A proline set between two lysines on an exposed strand marks the binding site on the target, a proteinase inhibitor I42 chagasin domain-containing protein from Nostocales, possibly represented here by a single domain. The binder was a 67-residue miniprotein. All structures were models, and every effect on binding was predicted by scoring them, with nothing measured.

Target sequence: MKKLAYGTVLASCWLTSWVVSSLAVNDIVSSQSVNTKTITVKKAEFGVLRDDSNSMSFIPTSKVPLKEGKRYGWRIQLQDNQNEVTWREILQLPKLPNTWSTASGENFSISPNGREAVTKRTQLANKGVIENFWTIASGDPTGKHTISVYVDDRRIGFFEFEVVSPKKK

Starting binder sequence: DEYEIEPDDDVAFIYDEDDDIIKAIELDDEDLRNLFLEFIDGNPDGKLTEEELRAFLEEIRRAREEQ

The two are predicted to dock like this:
């Protein structure tokens, strides 16, 4: 798995959240923030990114093509205006990838069985949006994947998706 | 404008001329998959005009509403 770690400036995308996004918000109720009473999720979506350099078009879907260089990930709109948001992402794979592009460290770690990647990031949530994207790399597995997104100890997003091998004629 | 459709078991991916994904259609029932396969048989090079893409998307929408 190749990690696309940084979305510094993000276009607000108010395009329709779809069925996948609805499943991701089932755990938002518990509040644990010391500085903010409760983080409320307005919208959560998963999908693939268009490669247009000037467009941050987000195509909602739970299917990701296994094509090297294609990007996928999640976008979560928080209801309250936020300054900085520290989130933790757990990406779980159905089997080992050939490589992880980032070594373990303070903000990125790989589980002992090699099938979970934990990313931690503090992000200025411009207009309440946080997001993260991954890039398909050679040797990435097909099959069912999950991404869980936490702020403090609350899961604010949960996305199930499948990486599939597209066929060309 | 020219678009490409890539067949797969459970999803049709549609790309523009720059190989950017513009649409993903989940084929989550057999009638949708059969409709997609018939469409691909009619377009074996996988290339679509905008009008052909619009027609395909309308067929998909209609098939989903009949369920």
């Amino acid at each position: 798995m190749k990690k696309l770690a940084y979305g510094t400036v993000l276009a607000s995308c108010w395009l329709t959240s779809w069925v996948v996004s609805s499943l991701a918000v089932n755990d938002i109720v518990s509040s644990q923030s010391v500085n903010t009473k409760t983080i409320t999720v307005k919208k959560a979506e998963f999908g693939v990114l268009r490669d247009d350099s000037n467009s941050m078009s987000f195509i909602p879907t739970s299917k990701v093509p296994l094509k090297e260089g294609k990007r996928y990930g999640w976008r979560i709109q928080l209801q309250d205006n936020q300054n900085e948001v520290t989130w933790r992402e757990i990406l779980q794979l159905p089997k080992l990838p050939n490589t992880w592009s980032t070594a373990s460290g303070e903000n990125f770690s790989i589980s002992p069985n090699g099938r979970e990647a934990v990313t931690k990031r503090t992000q200025l949530a411009n207009k309440g949006v946080i997001e993260n994207f991954w890039t398909i790399a050679s040797g990435d597995p097909t099959g069912k994947h999950t991404i869980s997104v936490y702020v403090d100890d609350r899961r604010i997003g949960f996305f199930e998706f499948e990486v599939v091998s597209p066929k060309k004629k | 404008d020219e678009y490409e459709i890539e067949p797969d078991d459970d999803v049709a991916f549609i790309y523009d001329e720059d190989d950017d994904i513009i649409k993903a259609i989940e084929l989550d029932d057999e009638d949708l998959r059969n409709l997609f396969l018939e469409f691909i048989d009619g377009n074996p090079d996988g290339k679509l005009t905008e009008e052909e893409l619009r027609a395909f998307l309308e067929e998909i929408r209609r098939a989903r509403e009949e369920q």

Three binder strands lay across target Pro65, the flanking Lys63 and Lys67, and the tail from Val164 to Lys167. All changes were made in the binder, and each variant was compared with the parent sequence, meaning the best design up to that point.

The first variant combined glutamate 6 to leucine, aspartate 9 to tryptophan and phenylalanine 13 to histidine, and scored below the parent sequence. It could not be placed reliably on the target. Leucine could not keep the salt bridge from Glu6 to target Lys67, and polar histidine may have been a poor substitute for a ring that covered target Lys63, Val64, Pro65 and Val164.

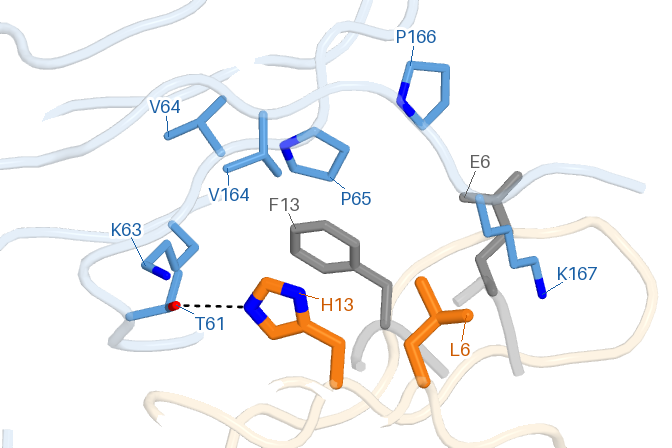
Phenylalanine 13 to histidine and glutamate 6 to leucine near target Lys63, Pro65 and Pro166, with old side chains gray, new ones orange and target residues blue. Dashes in these pictures mark polar contacts in a single prediction; the description keeps to bonds found in a majority of the models.

Proline 7 to valine, aspartate 8 to tyrosine and alanine 24 to lysine together gave a predicted loss. The original residues had touched target Lys167, Val164 and Thr61, respectively. The variant's placement was uncertain, and no single change could be blamed.

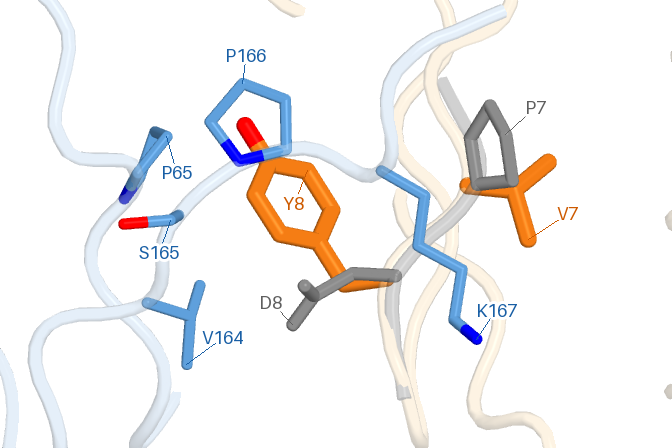
Aspartate 8 to tyrosine and proline 7 to valine near target Val164 to Lys167.

Aspartate 8 to tyrosine alone scored above the parent sequence and was carried forward. Aspartate had touched only target Val164, whereas tyrosine also reached Ser165 and Pro166. An aromatic ring probably suited this largely nonpolar stretch better than a short acid, and the preceding loss evidently involved the other changes.

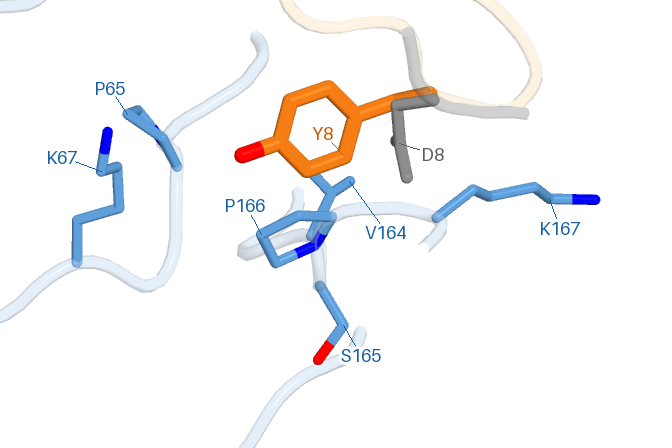
Aspartate 8 to tyrosine near target Val164, Ser165 and Pro166.

With proline 7 to alanine and lysine 23 to proline, the predicted effect was strongly negative, and no dependable complex emerged. Pro7 had made a backbone hydrogen bond with target Lys167, while Lys23 only grazed target Ile59. Proline lacks a backbone amide hydrogen, so at position 23 it may have disrupted the binder's third strand.

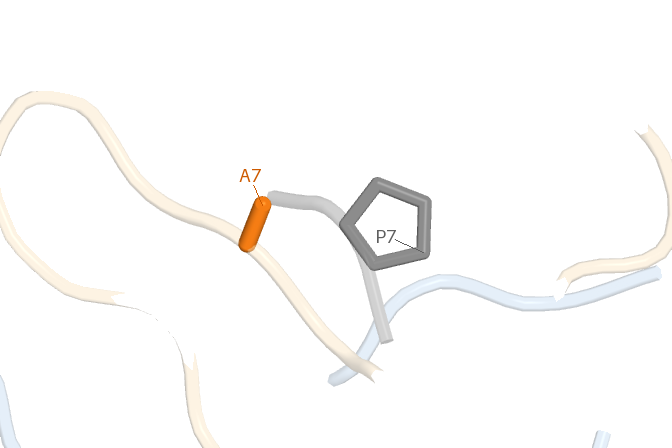
Proline 7 to alanine, with no target residue close enough to be drawn.

Glutamate 30 to proline scored level with the parent sequence and was not kept. Neither residue at this helical position made a consistent contact with the target.

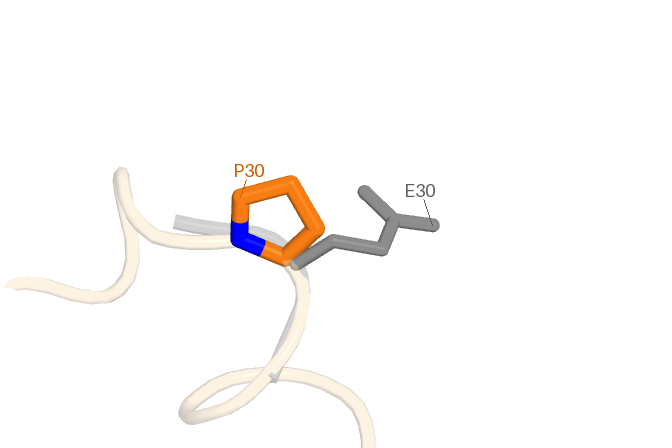
Glutamate 30 to proline, with no target residue in range.

The predicted effect of aspartate 20 to tyrosine was neutral. This loop change removed a negative charge beside target Asp51 and extended contact to Asp52, but those apparent advantages did not register, and it was set aside.

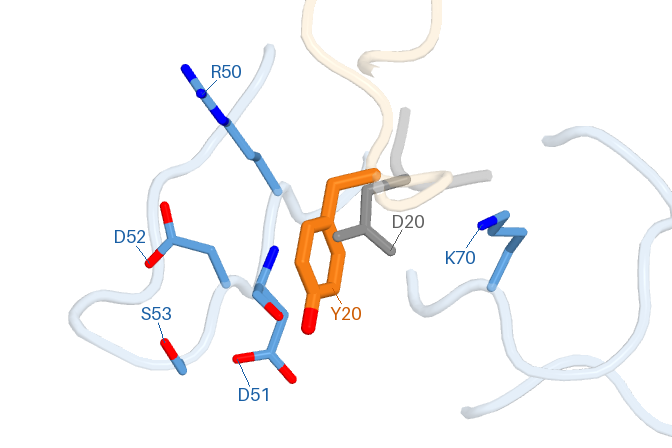
Aspartate 20 to tyrosine near target Arg50, Asp51 and Asp52.

A variant with tyrosine 8 to glutamate and glutamate 26 to aspartate was far inferior by the score. Its position on the target was unresolved. It gave up the ring against target Val164 to Pro166 and shortened a side chain that had hydrogen-bonded to target Thr61 and Ser62; either could have contributed.

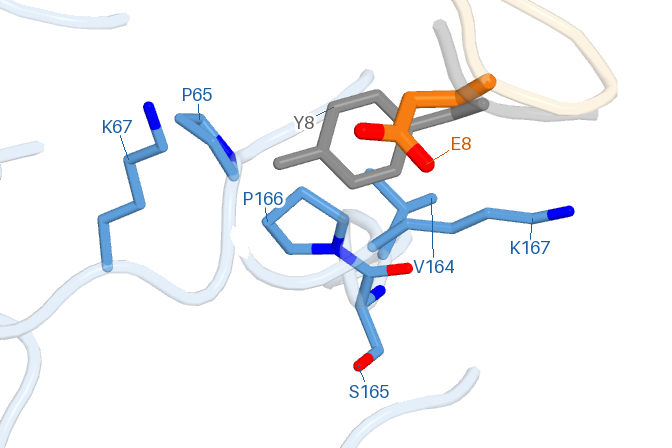
Tyrosine 8 to glutamate near target Pro65, Val164 and Pro166.

Lysine 23 to alanine left the score essentially unchanged and was not adopted. Both residues only brushed target Ile59, suggesting that the long basic side chain added little.

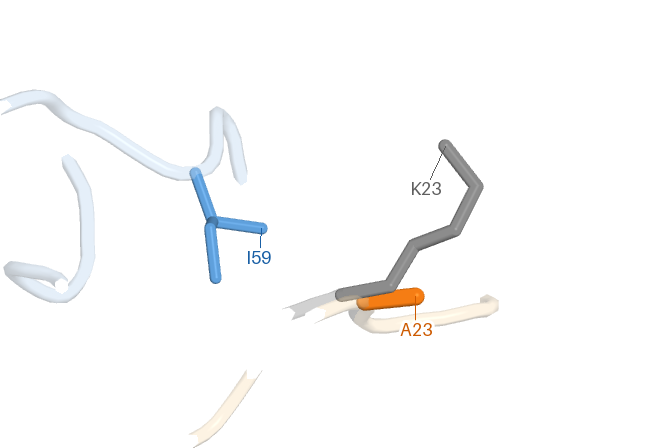
Lysine 23 to alanine beside target Ile59.

Tyrosine 15 to phenylalanine with aspartate 20 to asparagine produced a predicted gain, and both were retained. Phe15 still lay against target Lys67 and Lys70, so the hydroxyl appeared dispensable. Asn20 touched target Asp51 and Asp52 without a repelling charge, although tyrosine had done the same without benefit, and the credit could not be divided. Elsewhere, binder Asp10 lost both a salt bridge to target Lys63 and an unfavorable approach to Glu162.

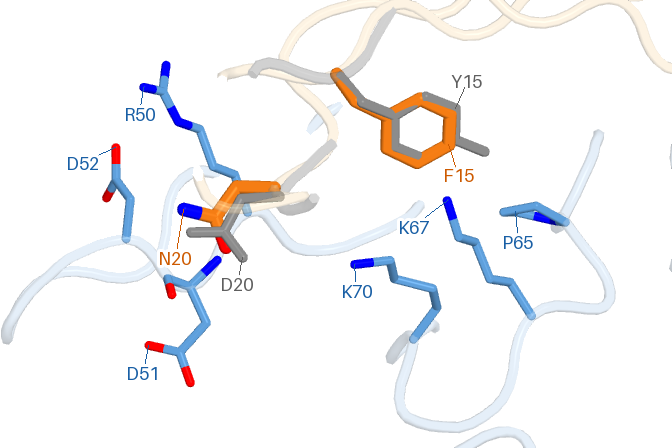
Aspartate 20 to asparagine and tyrosine 15 to phenylalanine near target Asp51, Asp52, Lys67 and Lys70.

Valine 11 to tryptophan scored far below the parent sequence, with no trustworthy binding arrangement. Valine had rested against target Lys63 from the binder's second strand, where there was probably too little room for an indole ring.

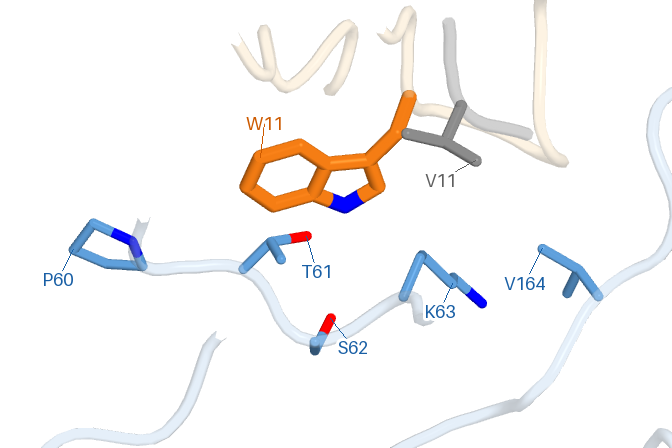
Valine 11 to tryptophan near target Lys63 and Val164.

Proline 7 to glutamine and isoleucine 22 to valine were jointly neutral by the score and were not kept. Gln7 preserved the backbone hydrogen bond with target Lys167, and Val22, like isoleucine, skimmed target Arg50 and Ile59. Binder Asp9 gained a hydrogen bond to target Ser165 while Glu26 lost those to Thr61 and Ser62, possibly offsetting it.

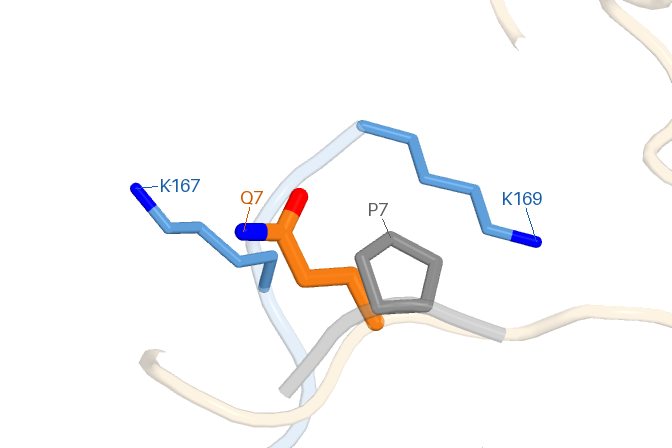
Proline 7 to glutamine near target Lys167 and Lys169.

Aspartate 10 to glutamate with valine 11 to alanine gave a large predicted gain, and the pair entered the parent sequence. The longer acid formed a salt bridge with target Lys63, despite also approaching Glu162, and Ala11 maintained contact with that lysine. Binder Asp28 gained another bridge to it, and Phe13 touched target Val164. The smaller residue at position 11 may have allowed a closer fit, consistent with the tryptophan result, but neither change was tested alone.

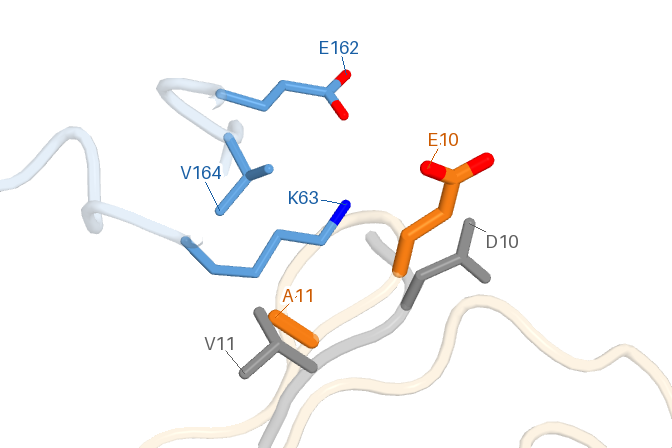
Valine 11 to alanine and aspartate 10 to glutamate near target Lys63, Glu162 and Val164.

A large predicted loss followed phenylalanine 13 to valine with glutamate 26 to aspartate. Val13 retained contact with target Pro65 but lost Lys63, Val64 and Val164, while Asp26 no longer hydrogen-bonded to target Thr61 or Ser62. Both side chains appeared too short for their partners. The salt bridge from binder Glu6 to target Lys67 also disappeared.

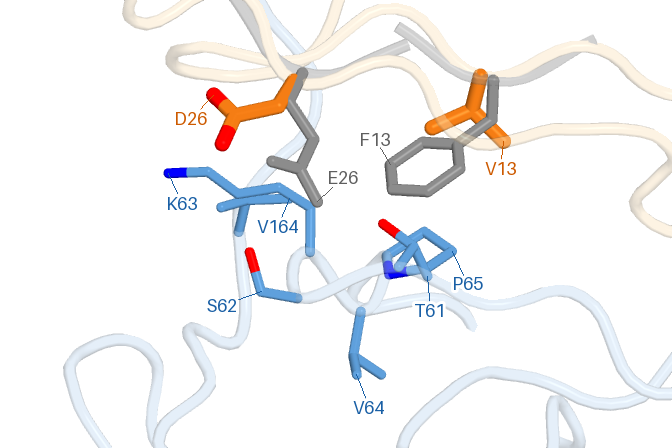
Phenylalanine 13 to valine and glutamate 26 to aspartate near target Thr61 to Pro65.

The combination of glutamate 10 to arginine and glutamate 26 to tryptophan scored far below the parent sequence and yielded no reliable complex. Both acids had contacted target Lys63. Arginine would be expected to repel that lysine, and tryptophan was unlikely to reproduce the hydrogen bonds to target Thr61 and Ser62.

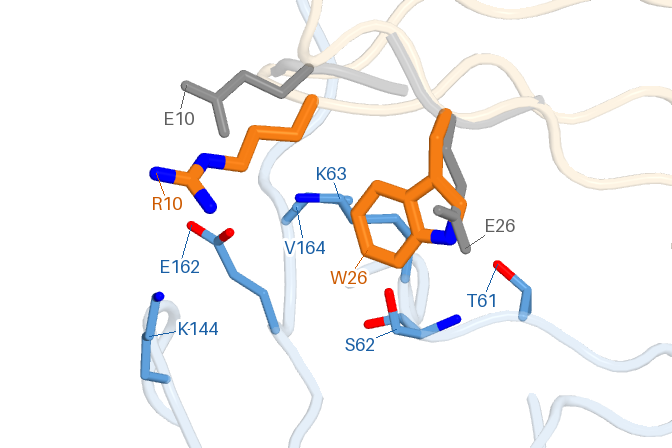
Glutamate 26 to tryptophan and glutamate 10 to arginine, laid onto the earlier design's pose near target Thr61, Ser62 and Lys63.

For aspartate 9 to tryptophan, phenylalanine 13 to methionine and asparagine 20 to tryptophan, the predicted effect was strongly negative. The binder's placement was again uncertain. Asp9 had formed a salt bridge with target Lys167, whereas Asn20 had been marginal to the interface. Loss of that bridge, or of the flat ring over target Pro65, was a plausible cause.

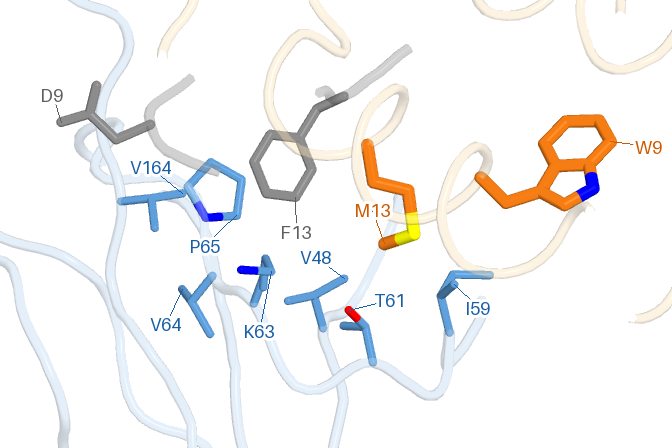
Phenylalanine 13 to methionine and aspartate 9 to tryptophan, with target Lys63, Pro65 and Val164 among the residues drawn.

Proline 7 to glutamine, isoleucine 22 to valine and lysine 23 to alanine were together superior by the score and were carried forward, although they had been neutral in smaller sets on earlier parent sequences. Gln7 kept the backbone bond with target Lys167, Val22 and Ala23 touched the target only lightly, and binder Glu26 lost its hydrogen bonds to target Ser62. The contacts did not explain the predicted gain.

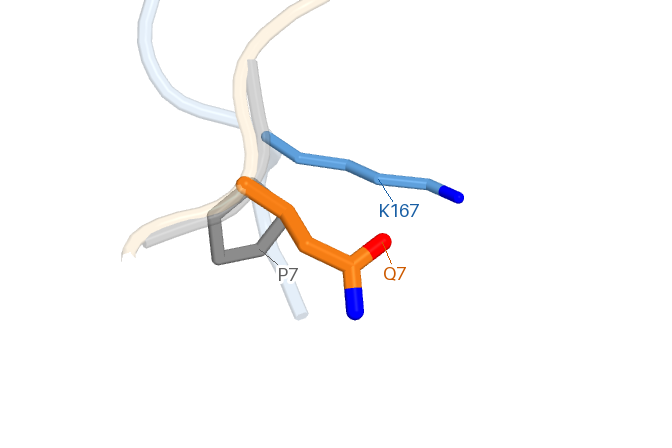
Proline 7 to glutamine beside target Lys167.

Aspartate 19 to lysine scored on a par with the parent sequence and was not retained. The salt bridges to target Lys67 and Lys70 vanished, but the backbone hydrogen bond to Lys70 survived. These bridges may have been worth little, as is common for solvent-exposed charge pairs.

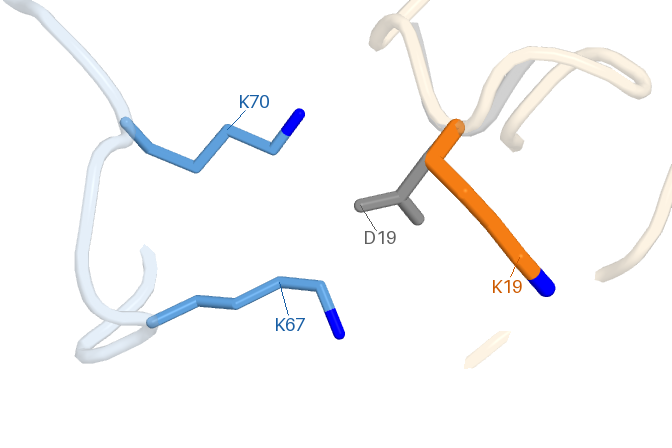
Aspartate 19 to lysine near target Lys67 and Lys70.

The best design carried Gln7, Tyr8, Glu10, Ala11, Phe15, Asn20, Val22 and Ala23. It scored far above the starting binder, and its interface was modelled with confidence.

Final binder sequence: DEYEIEQYDEAAFIFDEDDNIVAAIELDDEDLRNLFLEFIDGNPDGKLTEEELRAFLEEIRRAREEQ

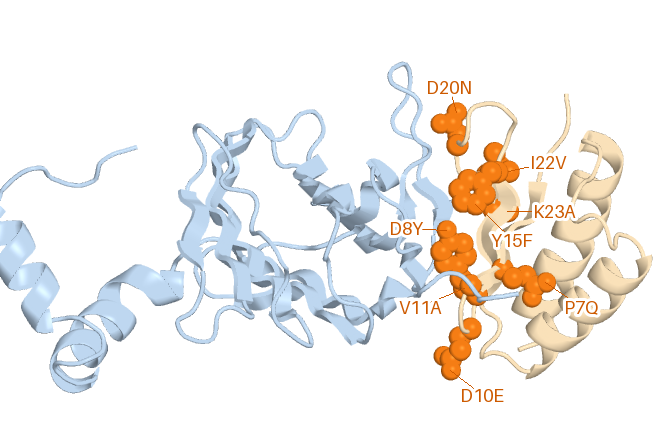
The final complex, with the target pale blue, the binder pale orange and side chains that differ from the start as orange spheres.

Overall, the predictions favored aromatic cover of the target's nonpolar patch, with tyrosine at binder position 8 against Val164 to Pro166 and phenylalanine at 13 over Val64 and Pro65. Binder Phe15 and Ile21 extended that cover toward target Lys70, Val48 and Ile59. Around target Lys63, the favored arrangement was a small residue at binder position 11 and acids at 10, 26 and 28, with Glu26 also reaching target Thr61. Backbone hydrogen bonds from binder positions 7 and 9 held the target's tail, while the charge at 19 mattered little.

The predictions argued most directly against bulk at binder position 11. On the evidence of combined changes only, they also disfavored replacing Phe13 or Glu26, and introducing glutamate at 8, tryptophan at 9, arginine at 10 or proline at 23.